Scientist: A tryptophan sits beside a run of arginines on our target, a HEPN domain-containing protein from Methanomicrobiales. The binder is a 65-residue minibinder.

The target sequence is: MIFSWSQFVEIAEYLKEQGDNNQIPQEAAYRCSVSRAYYGAYRHAQNYAKDESSYMPETNGTDHVRLREWFEDKNMTPISRRLRRLHQWRKECDYNEPFQNIPNLLMCVQNSISTARDIIASLK

The starting design is: QSNFSSKENMTEEDREMVKFAASAVKFDNPNGITEKGALETLGDLNMSLSEAKAMLRAIRRELAQ

How do the two meet?

Colleague: Every structure and binding outcome here is a computed prediction, not an experimental measurement. On the binder's first helix, F20 rests against that tryptophan, W89, and the target's M107, C108 and N111, while F27 lies along the target's R84 and Q88. The binder's D28, with E40 and D44 from its second helix, forms salt bridges to the target's arginine patch: R81, R82, R84 and R85.

Scientist: Take those two phenylalanines, and the binder's D28, which pairs with the target's R84 and R85. Should I expect F20->Y + F27->Q + D28->S to boost binding?

Colleague: No, expect a steep decline. The mutant cannot be placed on the target with confidence, so its contacts are unknown. Losing a ring and a negative charge while altering another ring may disturb too much, but no single change can be blamed. The starting design stays.

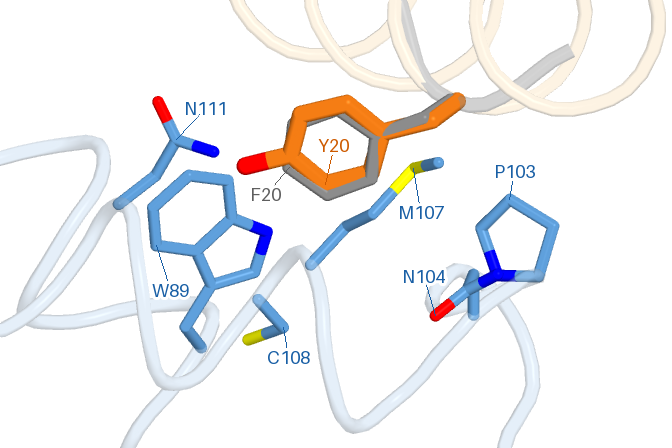
F20->Y is laid onto the earlier design's pose near the target's W89, M107 and N111, with the old side chain gray, the new one orange and target residues blue. The close-ups each come from a single predicted structure, whose polar contacts are dashed; the text counts only contacts that most of the models share.

Scientist: The binder's S23, on the first helix, touches the target's P103 and hydrogen-bonds to the backbone of N101. Does S23->R reduce affinity for the target?

Colleague: Yes, predicted affinity decreases, so the change is dropped. The arginine forms a salt bridge with the target's E92 and a hydrogen bond to N104, but the serine's contacts disappear, as does the bridge from the binder's D28 to the target's R84. A long side chain here may shift the binder on the site.

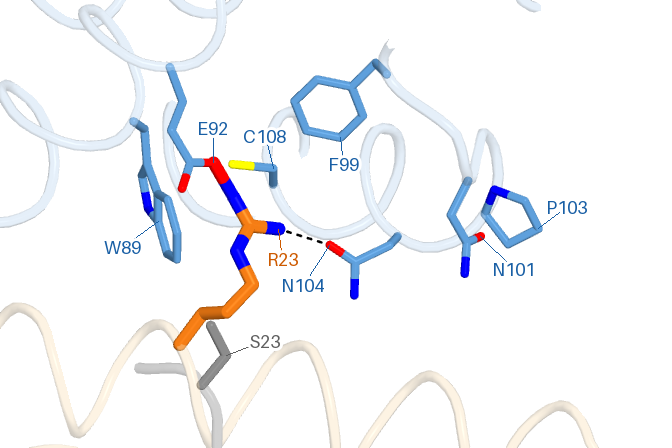
S23->R is shown with the target's E92, N101, P103 and N104.

Scientist: N46, in a binder loop, only grazes the target's S114 and D118. Up, down, or flat: binding after N46->K?

Colleague: Up, in the prediction. The lysine forms a salt bridge with the target's D118, and its extra reach and positive charge probably explain the gain. The binder's F27 and D28 also settle against the target's R85, although D28 loses its bridge to R84. This becomes the best design so far.

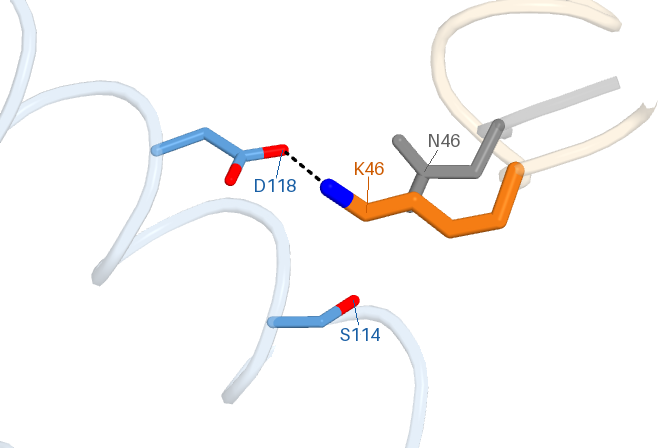
N46->K is shown with the target's S114 and D118.

Scientist: R57, in the binder's third helix, has no lasting contact with the target. Does the R57->P mutant bind more tightly than the best design so far?

Colleague: No, it is predicted to bind much less tightly, and R57 stays. The proline doesn't engage the target either, yet contacts shift around the binder's F20, F27 and D44. Proline lacks the backbone hydrogen a helix needs, so it probably distorts the fold that supports the interface.

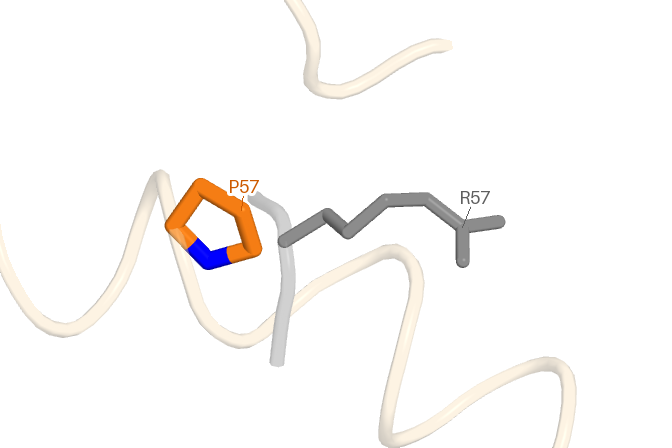
R57->P is shown, with no target residue close enough to draw.

Scientist: On the binder's first helix, M17 leans on the target's M107 and A24 just brushes R85. E62, on its third helix, has no steady partner on the target. Should I expect M17->K + A24->V + E62->Y to boost binding?

Colleague: Yes, a boost is likely, and all three are carried forward. V24 fits against the target's R85 and W89, while K17 hardly reaches M107 and Y62 makes no stable contact. The binder's S23 loses its hydrogen bond to the target's N101. Valine filling space beside the tryptophan is a plausible reason, but its share isn't isolated.

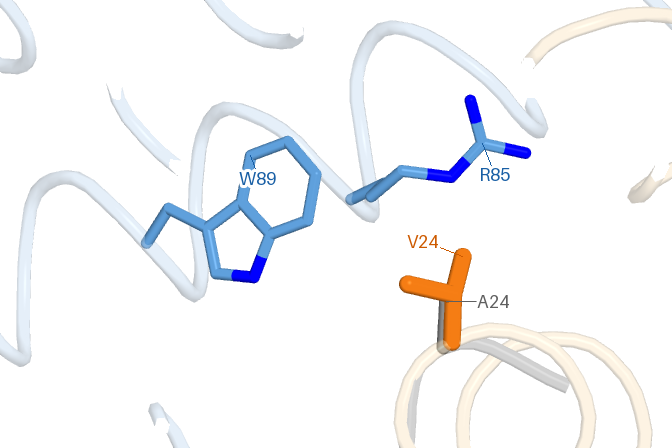
A24->V is shown with the target's R85 and W89.

Scientist: The binder's K7 is in a loop, with no regular target contact. Does K7->P reduce affinity?

Colleague: No, predicted affinity seems steady, and the change isn't adopted. The proline also stays off the interface. A loop presumably accepts its constrained backbone more easily than the helix around position 57 does.

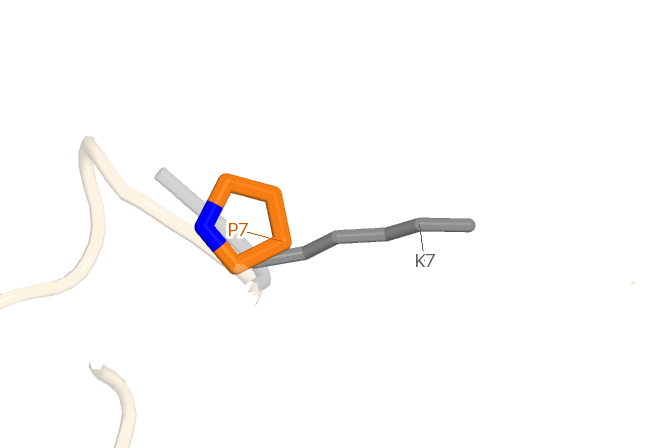
K7->P is shown, with no target residue near enough to appear.

Scientist: K36, on the binder's second helix, also lacks a steady target contact. Up, down, or flat: binding after K36->E?

Colleague: Flat, as modelled, so K36 remains. The glutamate finds no partner on the target, which suggests that a negative charge needs to be within reach of the arginines to help.

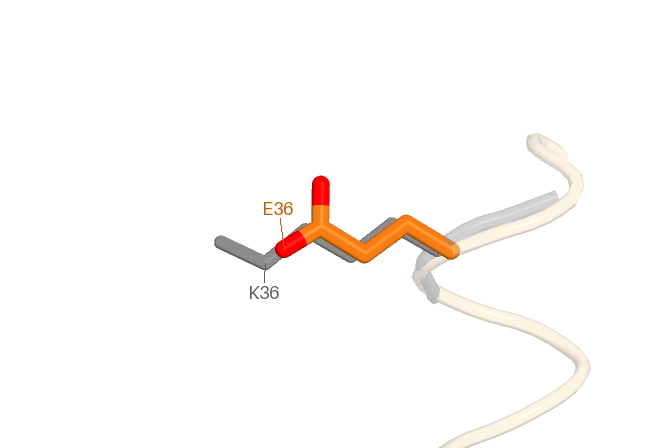
K36->E is shown, with no target residue in drawing range.

Scientist: The binder's F20 currently nestles among the target's W89, P103, M107, C108 and N111. Does the mutant with F20->Y alone bind more tightly than the best design so far?

Colleague: No, less tightly, according to the prediction. Tyrosine keeps the same neighbors and adds a hydrogen bond to the target's N111, so the contacts alone don't explain the loss. Perhaps taking a hydroxyl out of water into this largely nonpolar pocket costs more than the bond repays. F20 stays.

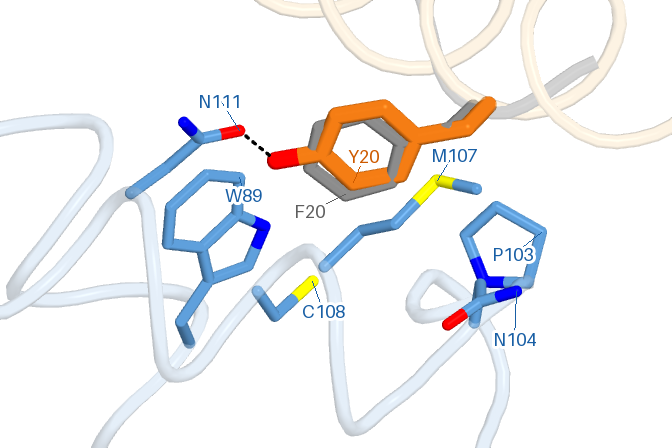
F20->Y is shown with the target's W89, P103, M107, C108 and N111.

Scientist: E16, on the binder's first helix, now only skims the target's P103, N104 and M107. Should I expect E16->Q to boost binding?

Colleague: No, expect no change. Glutamine skims the same residues, so the charge at this edge of the interface seems to matter little. E16 is kept.

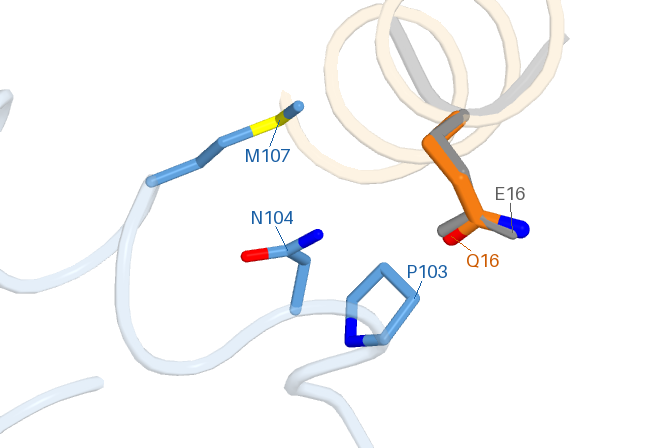
E16->Q is shown with the target's P103, N104 and M107.

Scientist: Back to the binder's F20, in its pocket of target residues W89, P103, M107, C108 and N111. Does F20->L reduce affinity?

Colleague: Yes, computed affinity falls sharply, and the change is rejected. Leucine still meets the target's P103 and M107 but loses W89, C108 and N111, and the binder's L45 also comes away from N111. Being hydrophobic is apparently not enough: the pocket seems to need the length and flat face of the ring.

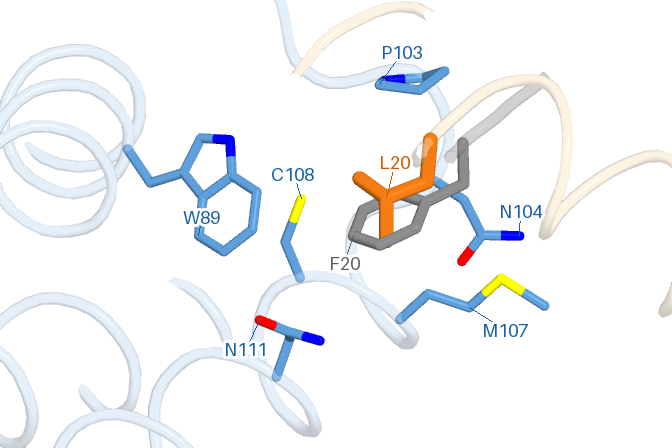
F20->L is shown with the target's W89, P103, M107, C108 and N111.

Scientist: The binder's F27 lies against the target's R84, R85 and Q88, with a backbone hydrogen bond to R84. Its E40 and K46 form salt bridges with the target's R81 and D118, respectively. Up, down, or flat: binding after F27->Y + E40->K + K46->H?

Colleague: Down, by a wide predicted margin, so none is kept. Y27 loses R85 and the backbone bond, K40 scarcely reaches R81, and H46 offers D118 only a hydrogen bond. Giving up those salt bridges and putting a positive charge near arginine probably hurts, though the three effects can't be separated.

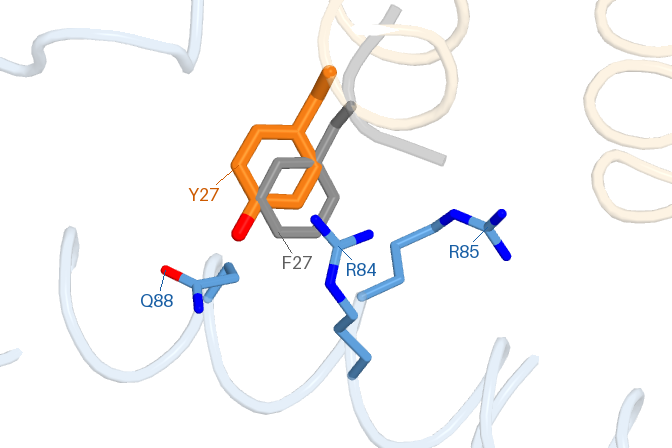
F27->Y is shown with the target's R84, R85 and Q88.

Scientist: L45, on the binder's second helix, rests against the target's N111. Does the L45->H mutant bind more tightly than the best design so far?

Colleague: No, expect it to bind far less tightly. Histidine hydrogen-bonds to N111 in place of leucine's snug contact, and the target's R81 switches its salt bridge from the binder's E40 to D28. A polar ring may fit poorly here and nudge the second helix. L45 stays.

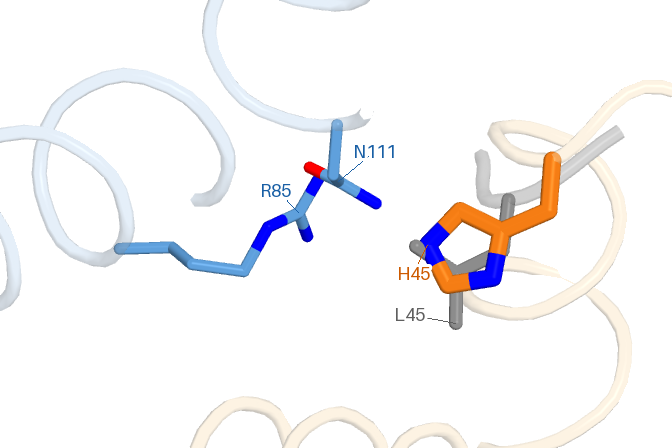
L45->H is shown with the target's R85 and N111.

Scientist: Next door, the binder's D44 forms salt bridges with the target's R81, R82 and R85. Should I expect D44->F to boost binding?

Colleague: No, expect a large decline, so D44 is retained. The ring lies against the target's P78, R81 and R82, but it cannot pair with their side chains by charge, and the binder's L45 loses touch with the target's N111. New polar contacts elsewhere don't compensate. The arginine cluster most likely needs a carboxylate here.

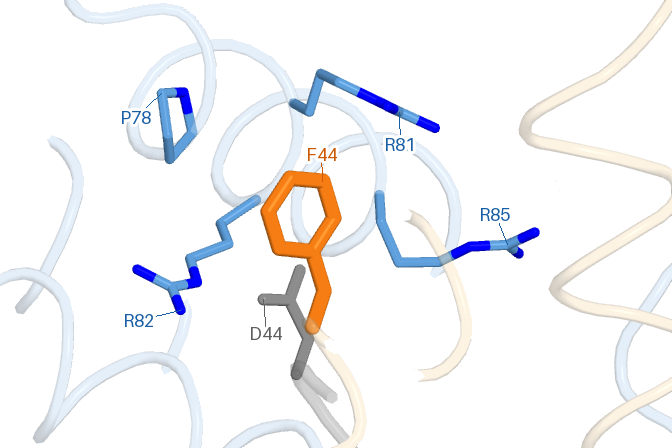
D44->F is shown with the target's P78, R81, R82 and R85.

Scientist: The binder's V24 is tucked against the target's R85 and W89. Does V24->K reduce affinity?

Colleague: Yes, predicted affinity drops greatly, and valine stays. No reliable bound arrangement emerges, so there are no new contacts to describe. A long, positive side chain probably suits neither the tight space nor the neighboring arginine.

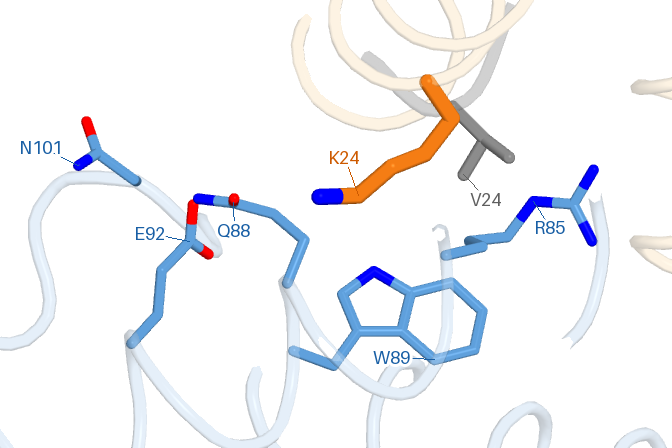
V24->K is shown with the target's R85, Q88, W89 and E92.

Scientist: S6, in a loop near the start of the binder, has no consistent target contact. Up, down, or flat: binding after S6->N?

Colleague: Flat is the prediction, so S6 remains. Asparagine doesn't engage the target either, and one small polar residue probably serves as well as another here.

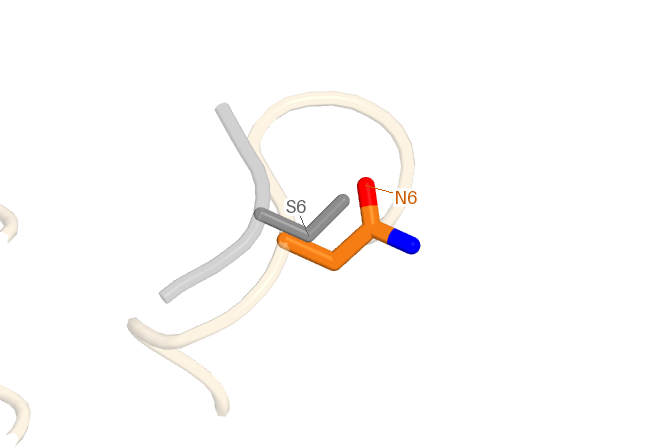
S6->N is shown, with no target residue close enough to include.

Scientist: The binder's K17 makes only glancing contact with the target's M107. Does the K17->W mutant bind more tightly than the best design so far?

Colleague: No, less tightly as modelled, and K17 is kept. Tryptophan does settle against M107, so the contacts offer no clear explanation. Methionine also touched M107 and was replaced in a mutant that improved, which hints that more contact at this edge has little value.

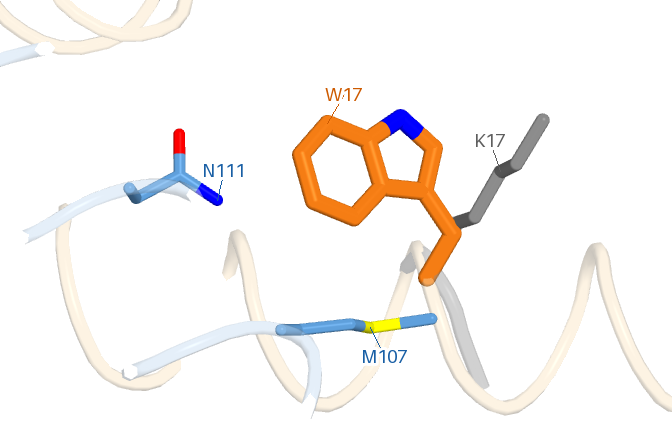
K17->W is shown with the target's M107 and N111.

Scientist: The binder's F20 fills the pocket by the target's W89, F27 lies along R84, R85 and Q88, and D44 pairs with R81, R82 and R85. Should I expect F20->H + F27->L + D44->T to boost binding?

Colleague: No, expect a severe decline, and the set is discarded. H20 hydrogen-bonds to the target's N111 but loses P103. L27 keeps R85, Q88 and the backbone bond to R84, while T44 has just a hydrogen bond to R85. The earlier single changes make positions 20 and 44 suspects, but this mutant can't apportion the loss.

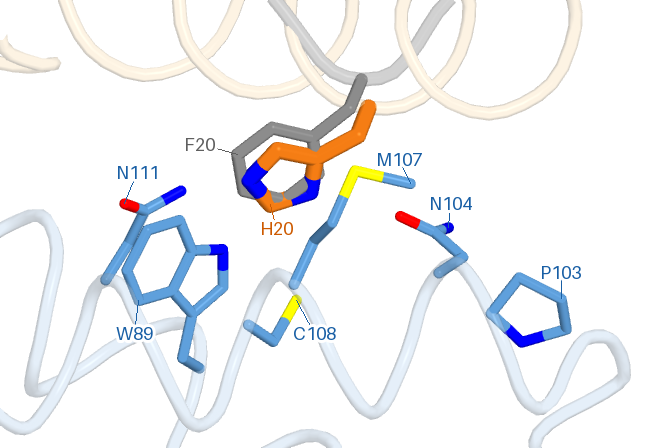
F20->H is shown with the target's W89, M107, C108 and N111.

Scientist: Consider the binder's F27 by itself, against the target's R84, R85 and Q88. Does F27->L reduce affinity?

Colleague: No, predicted affinity increases, making this the best design so far. Leucine no longer lies against R84, but it keeps the backbone bond, stays on R85 and Q88, and reaches the target's W89. Its branched shape may fit better beside the tryptophan. That suggests the previous mutant suffered from its changes at 20, 44 or both.

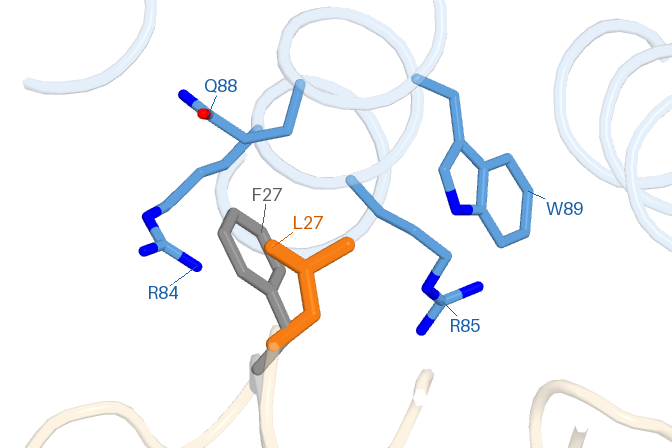
F27->L is shown with the target's R84, R85, Q88 and W89.

Scientist: Now the binder's K17 grazes the target's M107, L27 meets R85, Q88 and W89, and K46 pairs with D118. Up, down, or flat: binding after K17->M + L27->F + K46->N?

Colleague: Down, and heavily, in the prediction, so these reversions are dropped. M17 regains M107, F27 trades W89 for R84, and N46 gives up the D118 bridge, only brushing the target's S114. The loss fits with undoing two changes that each helped alone, while the part played by position 17 remains unclear.

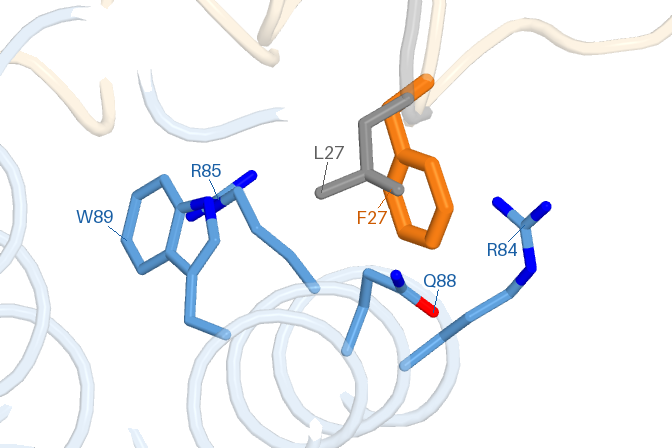
L27->F is shown with the target's R84, R85, Q88 and W89.

Scientist: Which design is best overall?

Colleague: The one carrying M17->K + A24->V + F27->L + N46->K + E62->Y. It is predicted to bind far better than the starting design, and its interface is modelled with confidence.

Its sequence is: QSNFSSKENMTEEDREKVKFAASVVKLDNPNGITEKGALETLGDLKMSLSEAKAMLRAIRRYLAQ

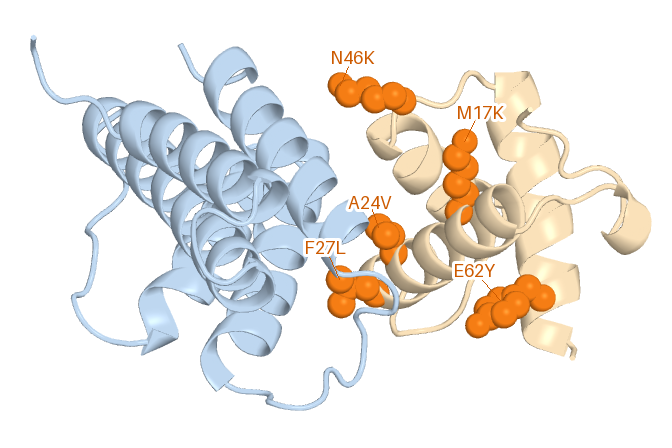
The whole final complex is shown with the target pale blue, the binder pale orange and the side chains that differ from the start as orange spheres.

Scientist: What does this target want from a binder?

Colleague: The predictions favor a nonpolar helix face fitted around the target's W89. On the binder, that means phenylalanine at 20 over tyrosine or leucine, leucine at 27 over phenylalanine, and probably a compact hydrophobic residue such as valine at 24. Leucine at 45 adds a close fit against the target's N111.

Around that core, they favor matched charges: aspartate at binder position 44 among the target's R81, R82 and R85, and lysine at 46 facing the target's D118. The binder's D28 and E40 also pair with the arginines, though neither is changed alone.

They argue against long, positive side chains at binder positions 23 and 24, removing the charge at 44, tryptophan at 17, and proline within the third helix. Polar rings at 20 or 45 lower predicted binding even when they gain a hydrogen bond. The changes at 6, 7, 16 and 36 make little predicted difference, so the best prospects seem to lie in shape around the target's tryptophan and well-placed charges beside it.